The target, a bacterial HTH hxlR-type domain-containing protein: MQPVKKQGDDSVRSGCPVSLGLDIFGDRWTLLIVRDLMFGGKRHFREMLASEEHISSNILADRLKLLLAQDIVSAAPDPAHAQKVIYRLTEKGVALYPVLMAISEWSYQYRPVEERYLAGHLAGGAADEAEAIADLRRTHLA

The starting binder, an antibody Fv: VH: QVQLVQSGAEVKKPGASVKVSCKASGYTFTKSVMHWVRQAPGQRPEWMGWIHILKNKPKYSQKFQDRVNLTRDTSASTVFMELINLRFEDTAIYYCIRGPSFAPWGQGTLVTVSS VL: EIVLTQSPLSLPVTLGQPASISCRSSQDLDLDPMFYTFNWFQQRPGQSPRRLIYKTSFRTSGVPDRFSGSGSGTDFTLRISRVEAEDIGVYYCMQQTPDPTTFGQGTRLEIK

The predicted pose of the binder on its target:
Amino acid sequence: MQPVKKQGDDSVRSGCPVSLGLDIFGDRWTLLIVRDLMFGGKRHFREMLASEEHISSNILADRLKLLLAQDIVSAAPDPAHAQKVIYRLTEKGVALYPVLMAISEWSYQYRPVEERYLAGHLAGGAADEAEAIADLRRTHLA
Amino acid sequence: QVQLVQSGAEVKKPGASVKVSCKASGYTFTKSVMHWVRQAPGQRPEWMGWIHILKNKPKYSQKFQDRVNLTRDTSASTVFMELINLRFEDTAIYYCIRGPSFAPWGQGTLVTVSS
Amino acid sequence: EIVLTQSPLSLPVTLGQPASISCRSSQDLDLDPMFYTFNWFQQRPGQSPRRLIYKTSFRTSGVPDRFSGSGSGTDFTLRISRVEAEDIGVYYCMQQTPDPTTFGQGTRLEIK
């Protein structure tokens, strides 16, 4: 049995893969921001504020800082609007696509998913996933 | 590779019913919906409905809801479309199609209704 | 239900020349990238339709880059930059959000 060492606020709680993931996206907002970038076509702060879940500007700003720090999202000045920033997914961010699909799959089975999303069930096997990831790479990484 | 293989052509009399099968392979069958569309000679495709495979829950177009029944057998990776009270106007090629992407289409099943 | 109106319905084209097919929706379509809302299909003689373009502008894998799609709102266009003999067939636009799924009338592309 090893003694517990004192660590700063940047230490991990455990090396468990589930725990490591939850240290980043274990709140109700972080993966919704990823969803908005990935599926909603949103690129600006104000567009993400318009989500149906009603995220506050303070929470959105805080979660974007986390996503930037974790290299899940990148930011660049908007060449068309000098005071606006364009947010995109990184390679690490695009890799969250299967995670969002797994959450959605569980919700299709156990949660009251609206009818419009039943026909829009996105996971259709390896070929559909590869197509979706290729689209995300073209949109975000090019 | 993703494949949808349908049962063979059928000739039926008015008032009969037909059941067309569609066997899926090359993907996770339960992670999809299956659409059914028919195409009469020289006409545009006409949507009949879909079935959510995991939920076993169909949705039908209003035109067909009283005559079409969509079912599936997950152990056989197969969807079935049954159309009852056949009329001459039901003569068409019937397609199963993997959704939501609408790709691929099955090879089609010609159903001919004649006396 | 949403009506899709294609123009032209018949399109004779000289080999190597461009072709353009228009599709107009009876109401604005919500082009949420989560959904496969608006798509184009090619039906060669004697074959099942195949998907050419999905989500307005993305080519299906294996579709030549001479095919492109564009549009928003009610107006959508399929373009072929240089028509080849293998392009003969009927082209359909389609929408599936909202239900019911509907198709355009088809545009028959033929070589002059």

The site centred on target residues Glu115 to Ala127, where a helix ran into a glycine-rich loop, with acidic Glu131 and Asp135 on a nearby helix. At the start, heavy-chain Trp50 lay against target Leu118 and Ala119, light-chain Met34 and Phe35 met Tyr117, and basic residues from both chains paired with target carboxylates. Numbering is sequential along each chain and follows no antibody scheme. All structures and binding outcomes here were computed, with no experiment behind them.

Next to the starting design, the heavy-chain Tyr27 to Arg mutant was predicted to bind about equally well. This CDR-H1 tyrosine had rested on target Gly124, whereas arginine found no lasting partner, so the contact was probably worth little. Tyrosine stayed.

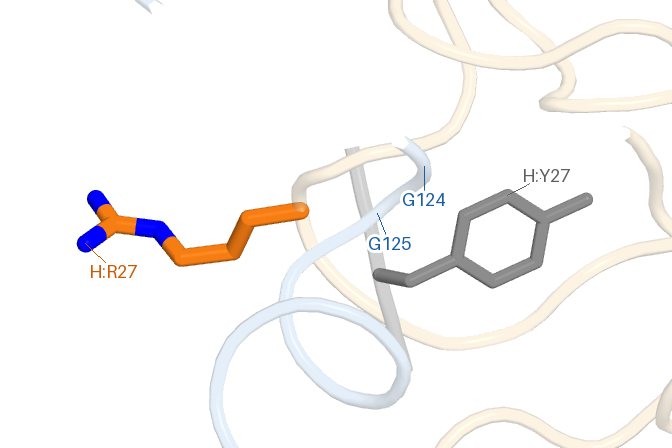
Heavy-chain Tyr27 to Arg, with the old side chain gray, the new one orange, and target Gly124 and Gly125 blue. Only one of the repeated predictions is pictured each time, with dashes for its possible hydrogen bonds; the description keeps to bonds found in a majority of the models.

The light-chain Tyr36 to Phe mutant was set against the running best, still the starting design, and its modelled binding was indistinguishable. In CDR-L1, tyrosine had only grazed target Leu122 and Glu131. Without the hydroxyl, the residue packed against His121 and Leu122 and made a backbone hydrogen bond with Gly120. The closer fit brought no net benefit, and the mutation was dropped.

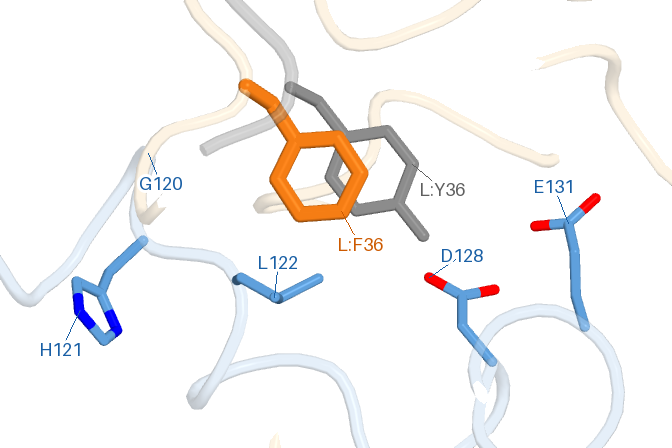
Light-chain Tyr36 to Phe, with target Gly120, His121, Leu122 and Glu131.

Judged against the running best, light-chain Gln96 to Glu improved predicted binding. The CDR-L3 glutamine had made no consistent contact, but glutamate lay against target His121 and hydrogen-bonded to both its side chain and its backbone. A carboxylate is a stronger acceptor than an amide of similar size, which plausibly suited this histidine. The pose shifted too, bringing the backbone of light-chain Phe35 into a hydrogen bond with His121. Glu96 was carried forward.

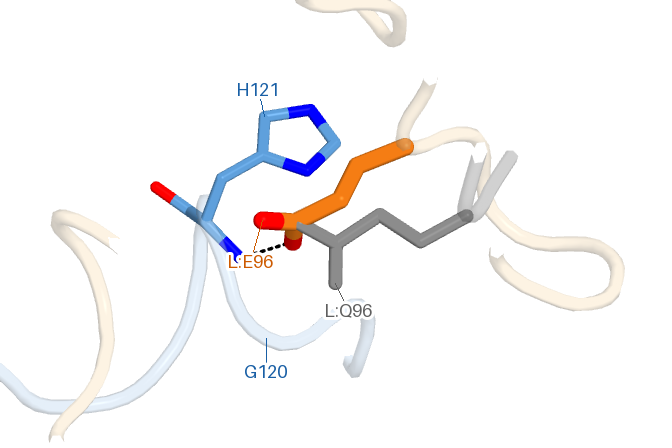
Light-chain Gln96 to Glu, with target Gly120 and His121.

Compared with this new running best, the light-chain Tyr54 to Phe mutant was predicted to bind worse. The framework tyrosine had packed against target Glu131 and Asp135 and hydrogen-bonded to Asp135. Phenylalanine lacks the hydroxyl for that bond, a likely cost beside an acidic helix, although the mutant could not be placed reliably enough to confirm it. Tyrosine was retained.

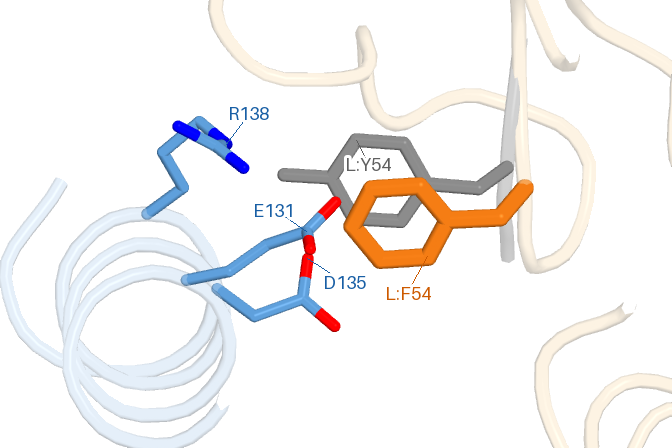
Light-chain Tyr54 to Phe, with target Glu131, Asp135 and Arg138.

When light-chain Phe35 to His was set against the running best, its computed binding was inferior. The CDR-L1 phenylalanine had touched target Arg116, Tyr117 and Leu122, with its backbone bonded to His121. In a shifted pose, histidine engaged only Tyr117, through packing and a hydrogen bond. That polar bond apparently could not replace the broader packing of a hydrophobic ring, and Phe35 stayed.

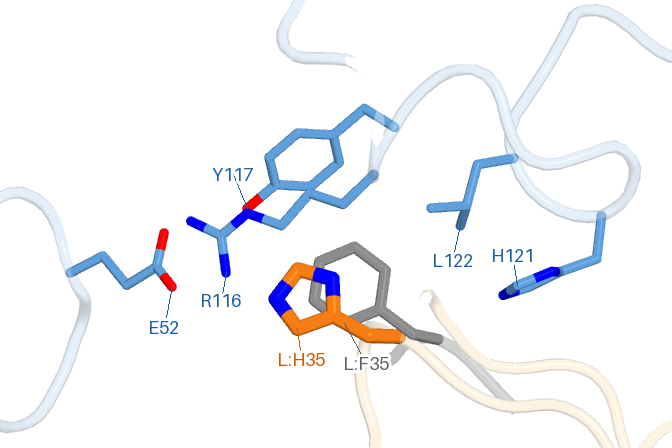
Light-chain Phe35 to His, with target Arg116, Tyr117, His121 and Leu122.

Relative to the running best, heavy-chain Trp50 to Tyr left predicted binding essentially unchanged. The CDR-H2 tryptophan had covered target Leu118 and Ala119, which the smaller ring merely brushed. As the pose moved, heavy-chain His52 reached Leu118 and may have compensated. The mutation was not kept.

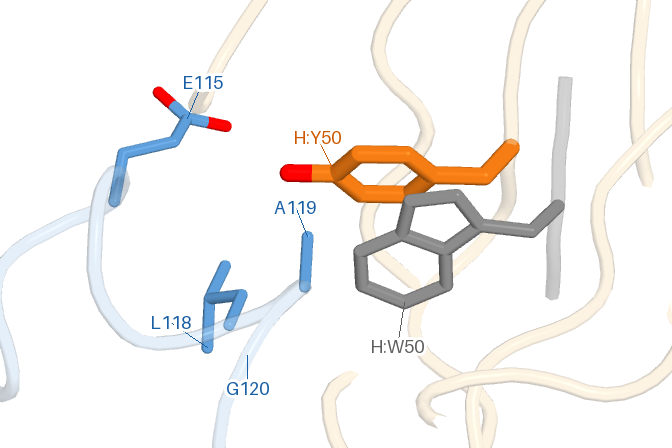
Heavy-chain Trp50 to Tyr, with target Glu115, Leu118 and Ala119.

Next to the running best, the heavy-chain Gly99 to Leu mutant bound about equally well in the model. This CDR-H3 position went from skimming target Ala127 to skimming Ala119 and Gly120, so the added bulk seemed to find no pocket. In the altered pose, heavy-chain Lys31 traded a backbone bond with target Ala127 for a salt bridge with Glu105. Glycine remained.

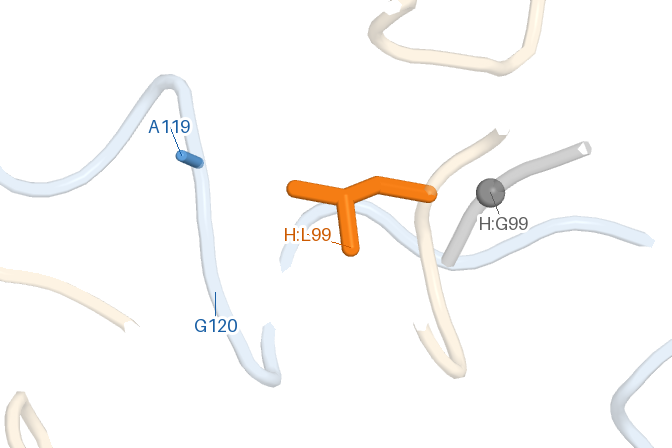
Heavy-chain Gly99 to Leu, with target Ala119 and Gly120.

The light-chain Tyr36 to Arg mutant was weighed against the running best, and its predicted binding was far inferior. Tyrosine had made only glancing contact with target His121, and the mutant had no trustworthy pose, so the contacts did not explain the size of the loss. Since phenylalanine had been tolerated earlier, an aromatic ring may have supported CDR-L1 in a way that a flexible, charged side chain could not. Arginine was rejected.

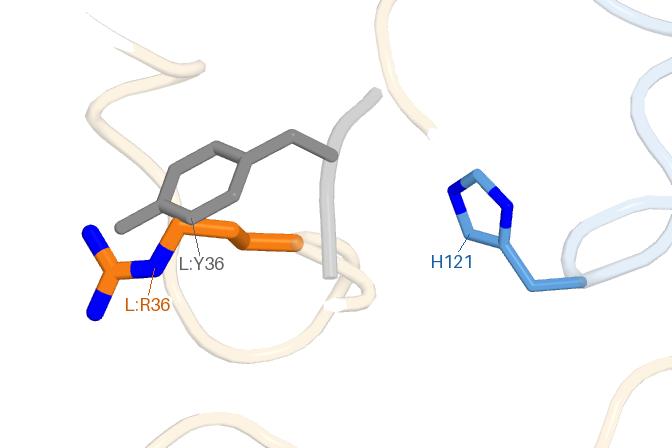
Light-chain Tyr36 to Arg, laid onto the earlier design's pose, with target His121.

Judged against the running best, light-chain Glu96 to Asn diminished computed binding. The hydrogen bonds and packing with target His121 disappeared, and the pose changed. Asparagine is shorter and neutral, and glutamine had also fallen short despite matching glutamate's length, which suggested that the charge mattered. Glu96 stayed.

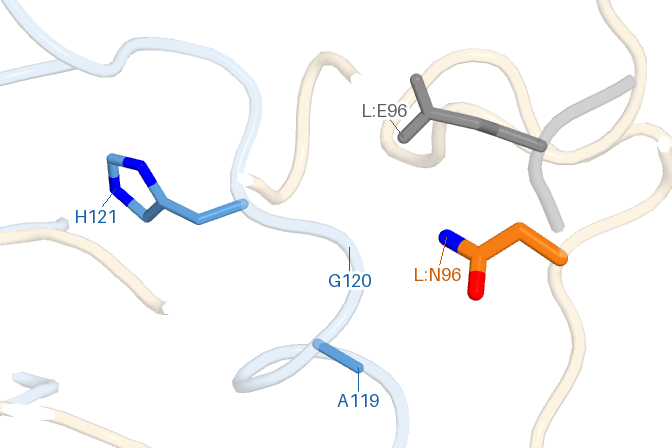
Light-chain Glu96 to Asn, with target Ala119, Gly120 and His121.

Beside the running best, the light-chain Tyr36 to Pro mutant was expected to bind worse. There was only a faint contact with target His121 to lose, and no dependable pose emerged. Proline removes the aromatic ring and constrains the backbone, so the result again fitted a role in shaping the loop. Tyrosine was kept.

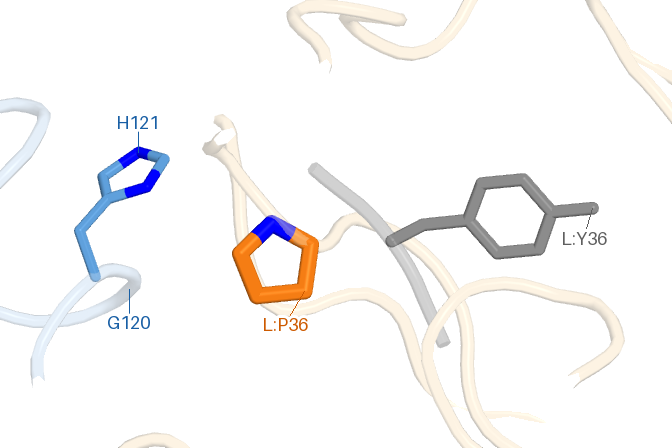
Light-chain Tyr36 to Pro, with target Gly120 and His121.

Set against the running best, light-chain Thr97 to Tyr was indistinguishable in predicted binding. The CDR-L3 threonine had hardly reached target His121, while tyrosine leaned on Arg116. The accompanying shift added contacts elsewhere but cost the His121 contacts of heavy-chain Pro100 and the light-chain Phe35 backbone. Gains and losses seemed to cancel, and threonine stayed.

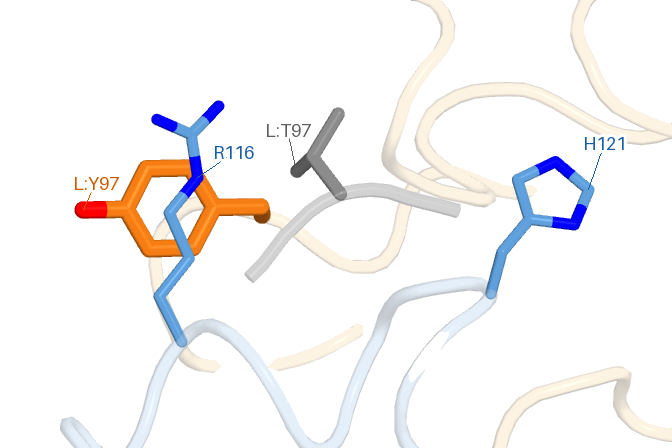
Light-chain Thr97 to Tyr, with target Arg116 and His121.

Relative to the running best, light-chain Lys55 to Ile weakened modelled binding. The CDR-L2 lysine had formed a salt bridge with target Asp135. Isoleucine instead packed against His121, in a changed pose where light-chain Phe35 lost its hold on His121 and Leu122. Removing a positive charge from beside the acidic helix probably contributed, and the mutation was discarded.

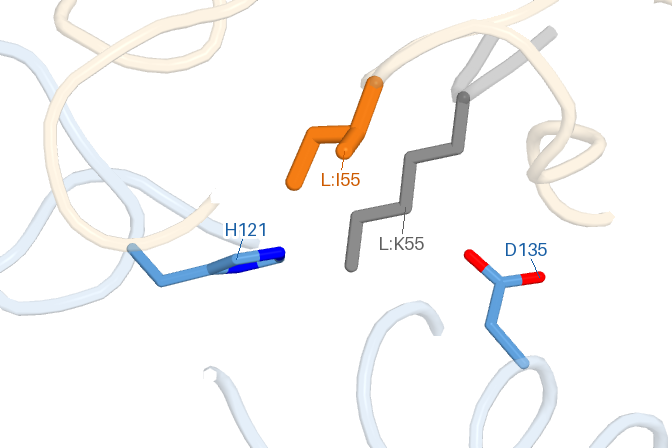
Light-chain Lys55 to Ile, with target His121 and Asp135.

Next to the running best, the heavy-chain Ser32 to Gln mutant was predicted to bind better. The CDR-H1 serine had shared a backbone hydrogen bond with target Gly124, and glutamine had no stable contact, so the local contacts did not explain the gain. It may have come from the shifted pose, in which heavy-chain His52, Leu54 and Ser101 met target Leu118, Gln109 and Ala127 respectively, although heavy-chain Arg98 lost its salt bridge with Asp128. Gln32 was carried forward.

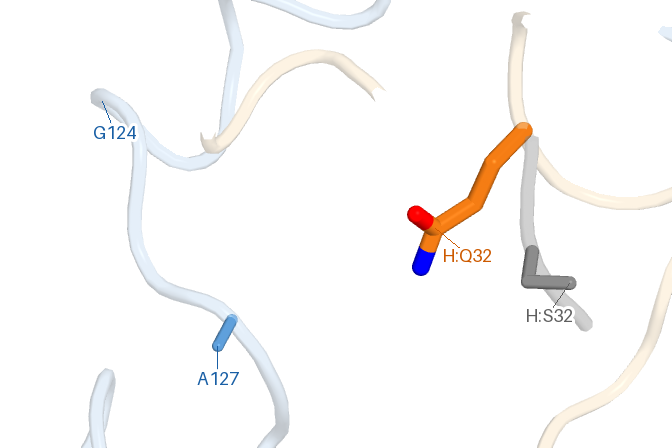
Heavy-chain Ser32 to Gln, with target Gly124 and Ala127.

The heavy-chain Ala103 to Ile mutant was set against that running best, and its computed binding was superior. Alanine had made no persistent contact from CDR-H3, whereas isoleucine packed against target Ala127. The larger hydrophobic side chain plausibly closed a gap to that small nonpolar residue. Ile103 was kept.

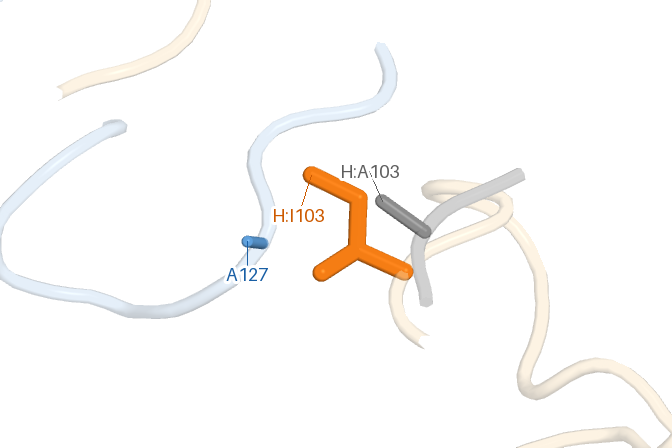
Heavy-chain Ala103 to Ile, with target Ala127.

Judged against the updated running best, light-chain Pro100 to Thr improved predicted binding. Neither residue held a contact with the target, so the effect was presumably indirect, perhaps through a less constrained CDR-L3. Light-chain Pro98 now lay against target Arg116, and light-chain Tyr54 gained a hydrogen bond to Glu131. Light-chain Asp99 also came near target Glu115, a potentially repulsive pairing. Thr100 was accepted.

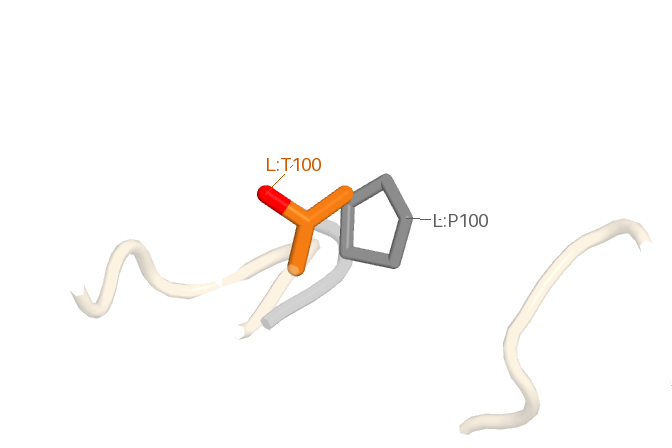
Light-chain Pro100 to Thr, with no target residue close enough to be drawn.

The overall best combined light-chain Gln96 to Glu and Pro100 to Thr with heavy-chain Ser32 to Gln and Ala103 to Ile. It was predicted to bind far better than the start, and its interface was modelled with confidence.

Its sequence: VH: QVQLVQSGAEVKKPGASVKVSCKASGYTFTKQVMHWVRQAPGQRPEWMGWIHILKNKPKYSQKFQDRVNLTRDTSASTVFMELINLRFEDTAIYYCIRGPSFIPWGQGTLVTVSS VL: EIVLTQSPLSLPVTLGQPASISCRSSQDLDLDPMFYTFNWFQQRPGQSPRRLIYKTSFRTSGVPDRFSGSGSGTDFTLRISRVEAEDIGVYYCMQETPDTTTFGQGTRLEIK

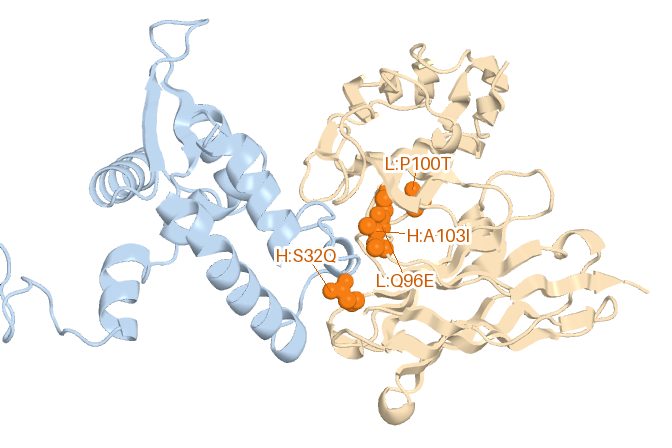
The whole final complex, with the target pale blue, the binder pale orange, and side chains that differ from the start as orange spheres.

Taken together, the predictions favored a carboxylate at light-chain 96 to engage target His121, and a hydrophobic ring at light-chain 35 against Arg116 and Tyr117. Near the acidic helix carrying Glu131 and Asp135, they favored hydrogen-bond donors and positive charge. Light-chain Tyr54 and Lys55 both did better than their nonpolar replacements, although Lys55 ended up against Gly124. In the final model, light-chain Arg51 also paired with target Glu131, heavy-chain Lys31 with Glu105, and heavy-chain Lys57 and Lys59 with Glu115, but no mutant tested those bridges.

The models also preferred isoleucine to alanine at heavy-chain 103, though its Ala127 contact was not evident in the final complex. Glutamine at heavy-chain 32 and threonine at light-chain 100 appeared to help indirectly, so they may not transfer to another binder. Either tryptophan or tyrosine served at heavy-chain 50, and either tyrosine or phenylalanine at light-chain 36. The choices the predictions argued against were all in the light chain: histidine at 35, arginine or proline at 36, a neutral amide at 96, and loss of the hydroxyl at 54 or the charge at 55.